# Changing a nanobody against a PhnB-like domain-containing protein

The target was a PhnB-like domain-containing protein from Alphaproteobacteria.

Target sequence: MQTAPYLFFNGSARAAISAYTKIFDAPPPDIMTMADAPPEMGIPEDRKDWVMHCEMKIGDGILYLSDDFAGNSPAMDGCSVMVSLPTAVEAKSVFDQLAEGGDVRMPWEPTFWSAGFGTLTDAYGVRWMIGTDEAPGG

Starting nanobody, numbered sequentially along the chain: EVQLVESGGGLVQPGGSLTLSCAASGFTVRKYLMAWYRQAPGKKRELVAYILPNGQTDYMKSVKGRFTISRDNAKNSVYLQMNSLRAEDTAVYYCAAWDFKTKTRYWGQGTLVTVSS

Predicted structure:
Amino acid sequence: MQTAPYLFFNGSARAAISAYTKIFDAPPPDIMTMADAPPEMGIPEDRKDWVMHCEMKIGDGILYLSDDFAGNSPAMDGCSVMVSLPTAVEAKSVFDQLAEGGDVRMPWEPTFWSAGFGTLTDAYGVRWMIGTDEAPGG
Amino acid sequence: EVQLVESGGGLVQPGGSLTLSCAASGFTVRKYLMAWYRQAPGKKRELVAYILPNGQTDYMKSVKGRFTISRDNAKNSVYLQMNSLRAEDTAVYYCAAWDFKTKTRYWGQGTLVTVSS
Repeated sequence: MQTAPYLFFNGSARAAISAYTKIFDAPPPDIMTMADAPPEMGIPEDRKDWVMHCEMKIGDGILYLSDDFAGNSPAMDGCSVMVSLPTAVEAKSVFDQLAEGGDVRMPWEPTFWSAGFGTLTDAYGVRWMIGTDEAPGG
Repeated sequence: EVQLVESGGGLVQPGGSLTLSCAASGFTVRKYLMAWYRQAPGKKRELVAYILPNGQTDYMKSVKGRFTISRDNAKNSVYLQMNSLRAEDTAVYYCAAWDFKTKTRYWGQGTLVTVSS
């Protein structure tokens, strides 16, 4: 049994996928778009490029992404995606890149359990907790 | 081989309820747009309800609030719960699957629903 987060966006999923592909050095995923929908669904022209479904492999995990076709998905609250990377250098790089255009909630700092940890909301509204497996040491 | 097999059609009185089932094989329903269409005598086949891979649903105006489409990924099946049935709901109901990659639509054989006193 495996679990994976499914993230809903309101038109920004394609931009988020592009950013995460680069930030996490992920394999480029196949993107299923609204433009590929049956004609009788009457998809508005301004939503043709919206993401119907996408599966991203990130490290050993999977992230699912789509746009809410109605554009009514609530803000992503009360939930964070946690990522732990092998070294503090790698994790800080990911943290800083995700933070571009977003809001840092807890700045990147060592903790009693990790050489570095921080939290943020990125430019696409996704809340992240980023840390490292590297032990604090000085 | 893609197959869609509908069941659950029949005769029902106005105001009654009926559940249609669609068992799919040869593909995973979660990865497809699954839909119910219907065709009344002398009319065009029309989209009734659909469910997207991400789980979102929508309905034609005349059935909204009365019909519910659902999907059971473990059983690879799709359902249409029809409540408060009316005479104008009489039609042959078809399960359909849409493959976004190939833009190919697959149809079941249909199941007849008759709403009559």

All structures and binding outcomes were computed from modeled complexes rather than measured.

Variant 1. The binder was changed from Q to H at position 56 in CDR2 and R to W at 105 in CDR3. Q56 had hydrogen-bonded to target D68 and the F69 backbone, while R105 had formed a salt bridge with target E40. The predicted effect on binding was negligible, so the start remained the working design. H56 only grazed target A70, but W105 lay against target P38 and hydrogen-bonded to E40. Losses and gains may have canceled.

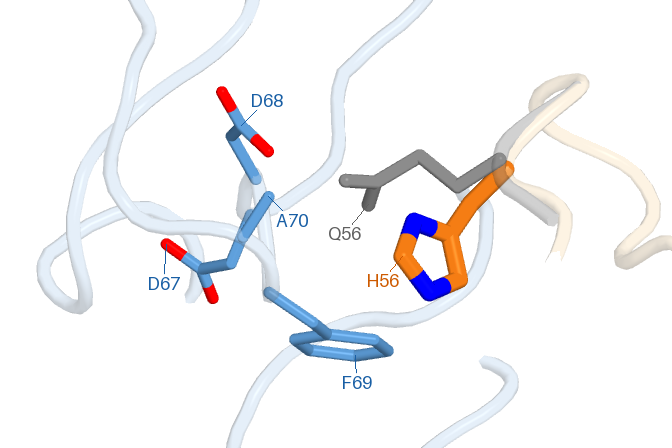
Q to H at position 56 near target D68, F69 and A70, with the old side chain gray, the new orange and the target blue. Throughout, dashed lines are the polar contacts of just the one model drawn; only those that persist from model to model count as bonds in the text.

Variant 2. The change was K to R at position 101 in CDR3, where lysine had brushed target D30. Modeled against the target, the variant showed essentially no change in affinity and was set aside. Arginine found no lasting contact, which probably explained the small effect.

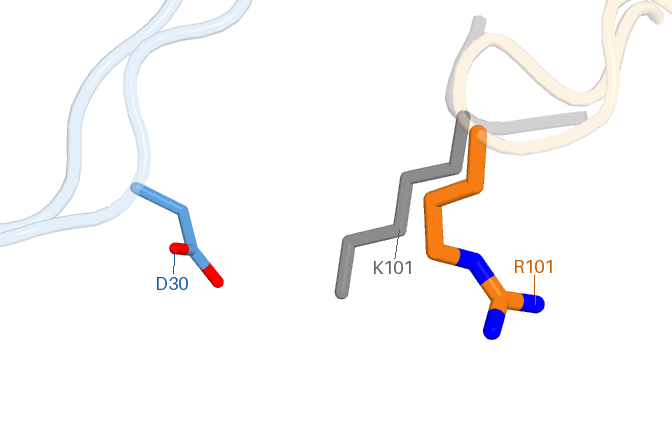
K to R at position 101 near target D30.

Variant 3. This combined K to R at position 31 in CDR1, P to I at 53 in CDR2, and F to L at 100 and K to R at 101 in CDR3. On the target, K31 had grazed M32, P53 had touched M52 and H53, F100 had covered M32, D36, A37 and M52, and K101 had brushed D30. In a word, the prediction was better, and this became the working design. R31 formed a salt bridge with target E55, I53 kept proline's partners, L100 retained target A37 and M52, and R101 reached target M32. The new charge pair plausibly helped, although no change was isolated.

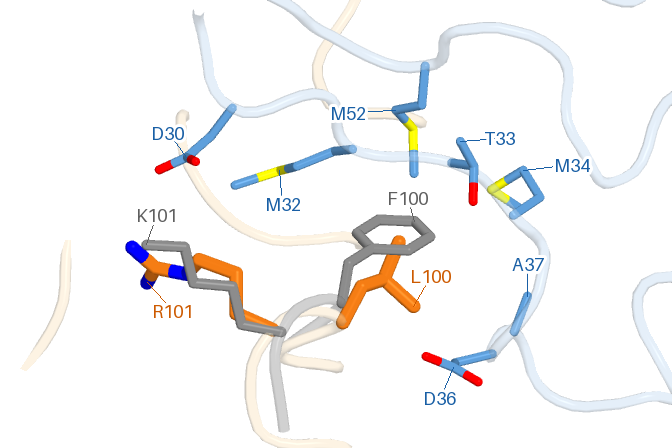
F to L at position 100 and K to R at 101 near target M32, A37 and M52.

Variant 4. The changes were L to D at position 33 in CDR1, Y to R at 50 and L to Y at 52 in CDR2, and L to Y at 100. L33 and Y50 had rested on target M41, L52 on target M34, M52 and F69, and L100 on target A37 and M52. With these changes, affinity was expected to fall, and none was kept. Both new tyrosines made contact and R50 still met target M41, but D33 scarcely reached it, and binder L47 lost target E40 and M41. Placing charges around a hydrophobic methionine may have been costly.

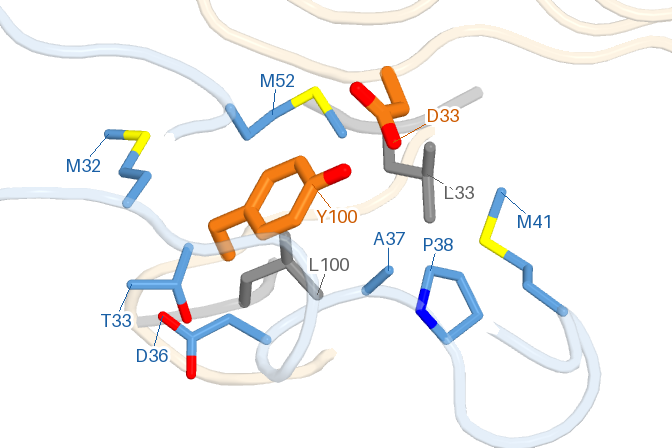
L to Y at position 100 and L to D at 33 near target M32, M41 and M52.

Variant 5. L to A at position 52 accompanied L to F at 100. L52 had touched target M34, M52 and F69, and L100 target A37 and M52. The computed effect on binding was favorable, and both changes entered the working design. A52 touched target F69, F100 regained target M32 and D36, and binder Y50, I53 and Q56 added contacts with target F69, M32 and F8, respectively. The smaller alanine may have let CDR2 settle closer, though the restored ring could also have contributed.

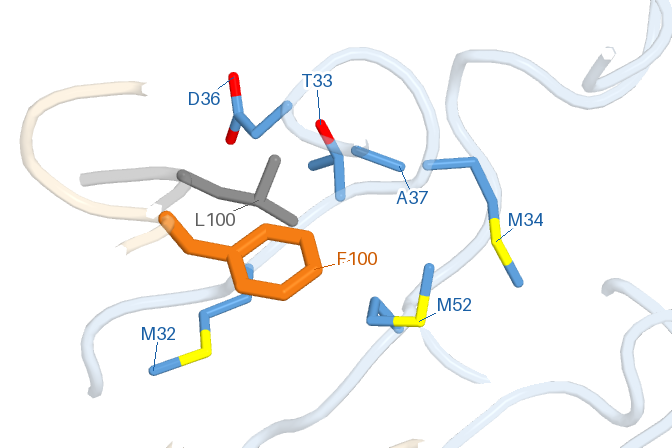
L to F at position 100 near target M32, D36, A37 and M52.

Variant 6. Y to W at position 50 came with N to T at 54 in CDR2. Y50 had contacted target M41 and F69, while N54 had nestled against target Y6, F8 and F69 and hydrogen-bonded to S66. Modeled against the target, the variant showed a large loss in affinity and was dropped. W50 kept tyrosine's partners, but T54 retained only target Y6 and F8. The missing hydrogen bond was a likely cause, as was tryptophan's bulk.

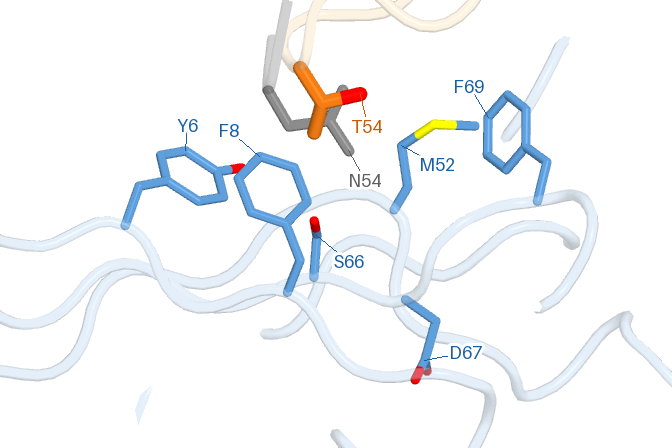
N to T at position 54 near target Y6, F8 and S66.

Variant 7. The single change was R to H at position 105, where arginine had paired with target E40. The predicted result, in a word, was better, and H105 joined the working design. Histidine only skimmed target P38 and E40, so the contacts did not explain the gain. The salt bridge was apparently dispensable.

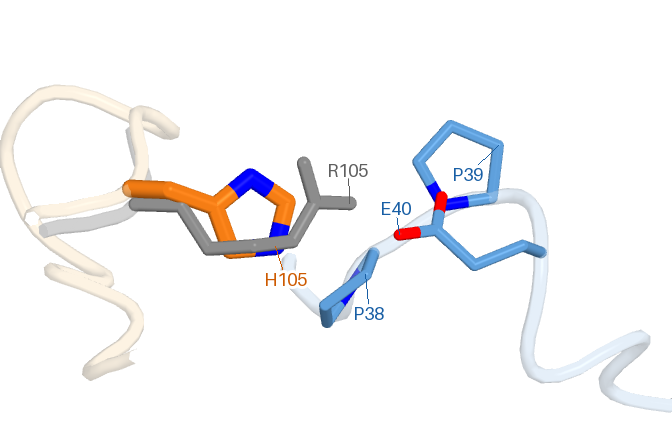
R to H at position 105 near target P38, P39 and E40.

Variant 8. This carried A to I at position 52 and, in CDR3, F to L at 100, K to R at 103 and H to R at 105. A52 by then had no stable contact, F100 covered target M32, D36, A37 and M52, K103 formed a salt bridge with target D36, and H105 skimmed target P38 and E40. A binder carrying this set was predicted to lose affinity, so the working design stood. I52 reached target M52, L100 kept phenylalanine's partners, and R103 and R105 paired with target D36 and E40, respectively. R103 lost lysine's packing, but the contacts offered no clear explanation.

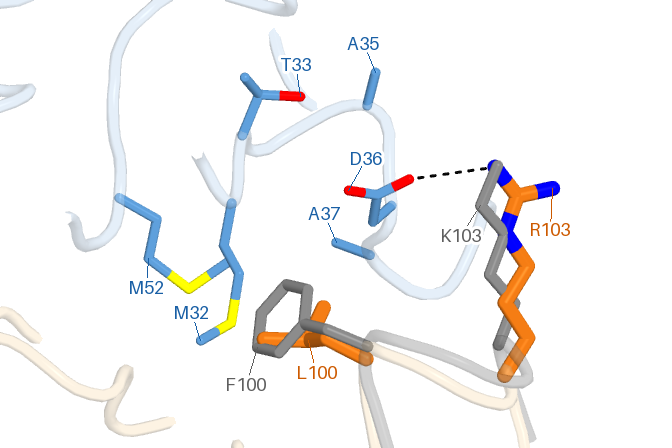
F to L at position 100 and K to R at 103 near target M32, D36 and M52.

Variant 9. T to P at position 28 in CDR1 joined F to L at 100, K to R at 103 and H to R at 105. T28 had no regular partner, and the others began with the contacts just described. The predicted effect on binding was about nil, and nothing was carried forward. P28 stayed off the target, L100 kept phenylalanine's partners, and both salt bridges formed. Since variant 8 shared these CDR3 changes, its loss may have come from crowding by I52, unless P28 compensated here.

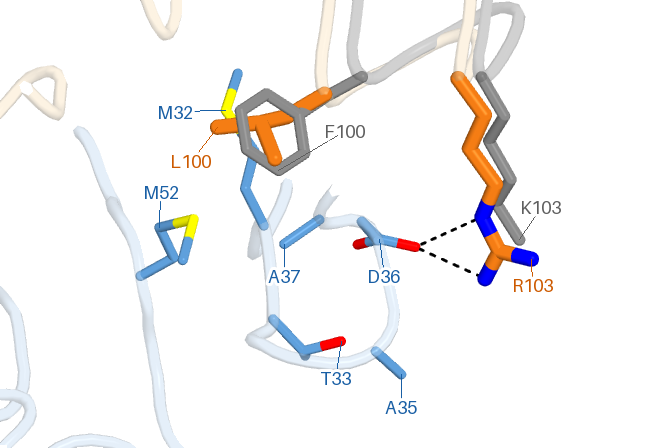
F to L at position 100 and K to R at 103 beside target D36, A37 and M52.

Variant 10. The changes were R to Y at position 30 and R to S at 31 in CDR1, D to I at 58 in CDR2, and W to A at 98 in CDR3. R30 had grazed target Y64, R31 had paired with target E55, and D58 had lacked a stable partner. W98 had lain against target A37 and P38 and hydrogen-bonded to the D36 backbone. Assessed against the target, the variant showed a large predicted loss in affinity and was discarded. No reliable bound arrangement emerged. Removing tryptophan was a plausible cause, though not separable here.

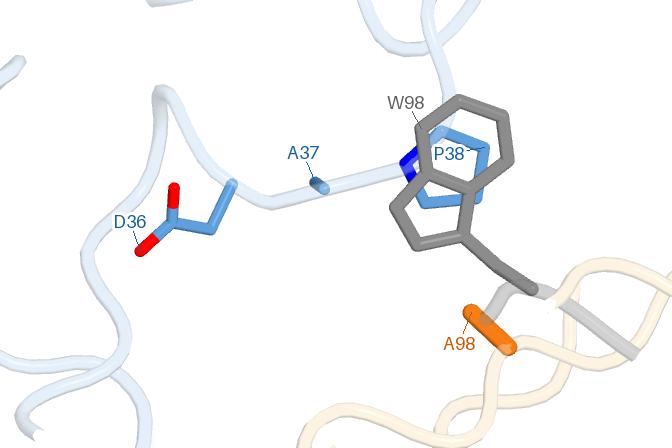
W to A at position 98 near target D36, A37 and P38.

Variant 11. This combined R to F at position 30, I to T at 53, K to R at 103 and H to V at 105. I53 had contacted target M32 and H53, and K103 target D36, while R30 had only brushed target Y64, and H105 target P38 and E40. Put briefly, the prediction was far worse, and the changes were dropped. The binder could not be placed with confidence, leaving the cause unresolved.

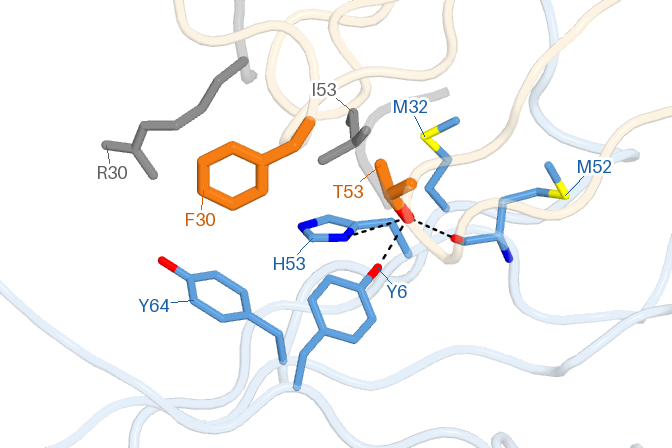
I to T at position 53 and R to F at 30 near target M32, H53 and Y64.

Variant 12. Y to F at position 50 was paired with D to L at 58. Y50 had rested on target M41, and D58 had made no lasting contact. With this pair, affinity was expected to fall, and neither was retained. F50 touched target M41 and F69, and L58 also reached F69. The extra hydrophobic contact perhaps failed to repay the loss of the hydroxyl or the charge.

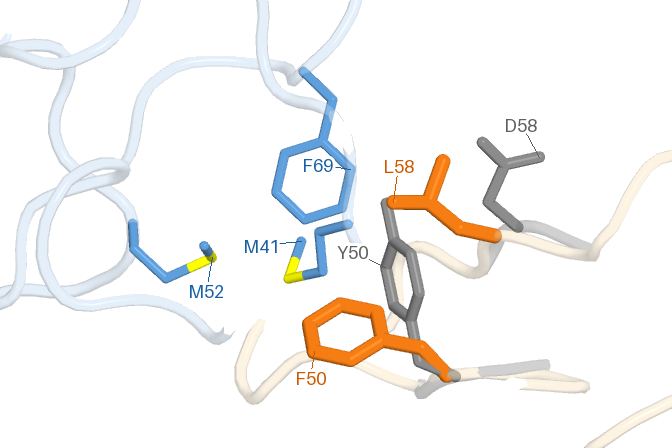
Y to F at position 50 and D to L at 58 near target M41, M52 and F69.

Variant 13. The changes were R to K at position 31 and K to R at 103, whose old side chains had formed salt bridges with target E55 and D36, respectively. The computed effect on binding was neutral, leaving the working design in place. R103 preserved its bridge, whereas K31 lost contact, suggesting that the pairing with target E55 was not essential.

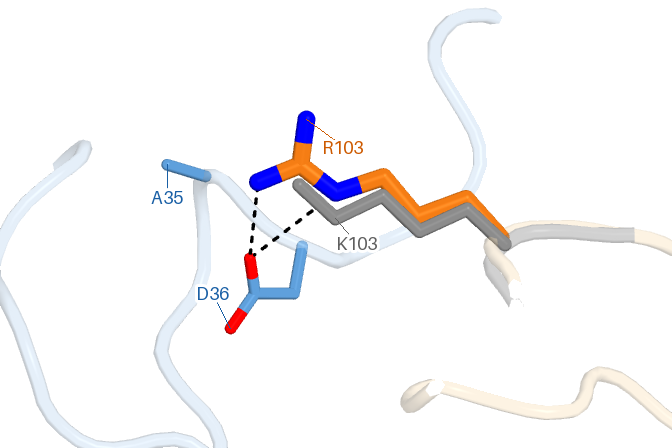
K to R at position 103 near target A35 and D36.

Variant 14. H to L at position 105 replaced a residue in only glancing contact with target P38 and E40. Modeled against the target, the variant suffered a large loss in affinity and was rejected. No dependable complex resulted. Histidine's sparse contacts did not explain this, although the tolerated H, R and W could all donate side-chain hydrogen bonds, unlike L or the V of variant 11.

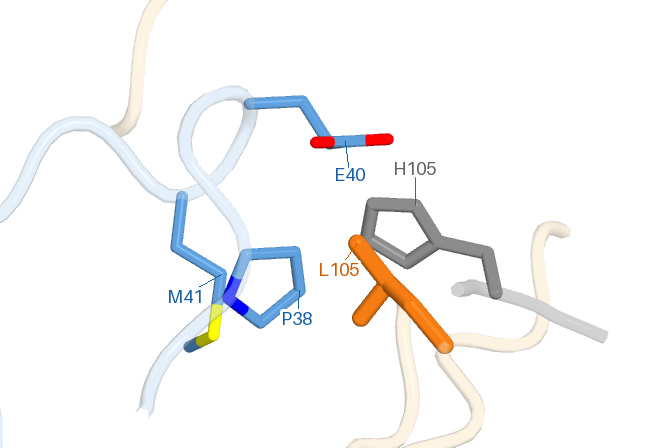
H to L at position 105 near target P38, E40 and M41.

Variant 15. The change was W to N at position 98, where tryptophan had bonded to the target's D36 backbone and covered A37 and P38. In short, the prediction was much worse, and W98 stayed. The variant had no trustworthy placement on the target. Asparagine could still donate hydrogen bonds, but probably lacked the indole ring's reach and broad surface.

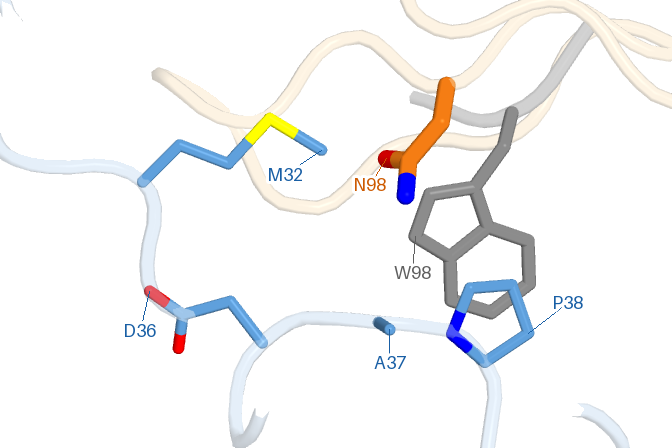
W to N at position 98 near target D36, A37 and P38.

Variant 16. N to F at position 54 accompanied W to L at 98. N54 had touched target Y6 and F8 and bonded to S66, while W98 had engaged target D36, A37 and P38. A binder carrying both was predicted to lose affinity sharply, and neither was kept. Its bound position was uncertain. Neither new side chain could hydrogen-bond, suggesting that hydrophobicity was insufficient at one or both sites.

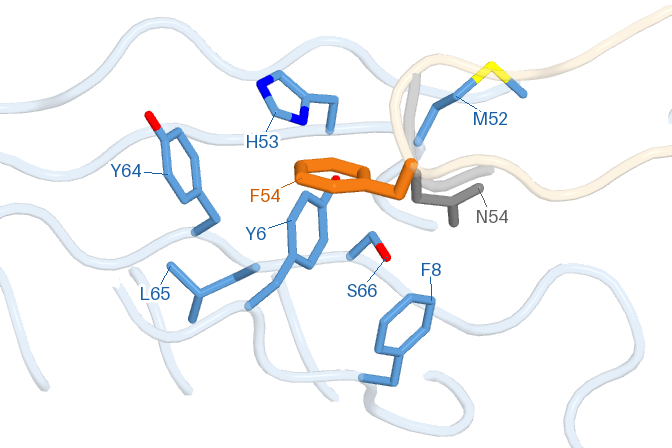
N to F at position 54, overlaid on the earlier design's pose, near target Y6, F8 and S66.

The best design overall was variant 7, carrying K to R at position 31, L to A at 52, P to I at 53, K to R at 101 and R to H at 105. It was predicted to bind far better than the start, with moderate confidence in the modeled interface.

Final sequence: EVQLVESGGGLVQPGGSLTLSCAASGFTVRRYLMAWYRQAPGKKRELVAYIAINGQTDYMKSVKGRFTISRDNAKNSVYLQMNSLRAEDTAVYYCAAWDFRTKTHYWGQGTLVTVSS

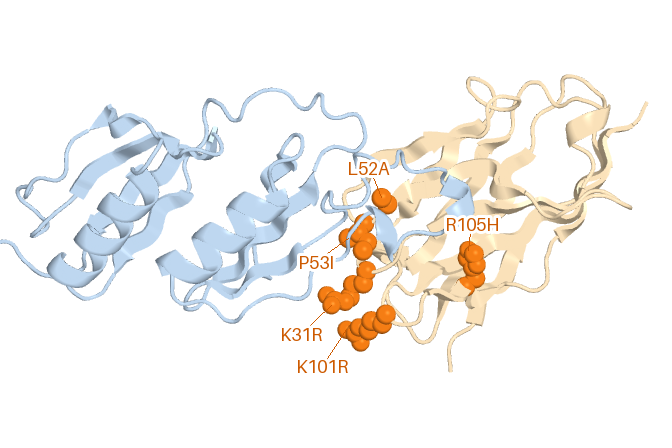
The final complex, with the target pale blue, the binder pale orange and side chains differing from the start as orange spheres.

The predictions favored tryptophan at binder position 98 against target D36 to P38, with a hydrophobic residue at 100 over target M32 and M52 and a positive charge at 103 beside target D36. In CDR2 they favored small A52, hydrophobic I53, and the amides N54 and Q56, which bonded to target S66 and D68. Uncharged binder L33, L47 and Y50 surrounded target M41, while framework Y37 bonded to target E40. Histidine was preferred at binder 105, and the salt bridge from R31 appeared optional.

The clearest changes to avoid were asparagine at 98 and leucine at 105, each predicted to be very damaging alone. Combined changes argued less directly against replacing binder N54 or Y50, enlarging A52, or placing charges beside target M41.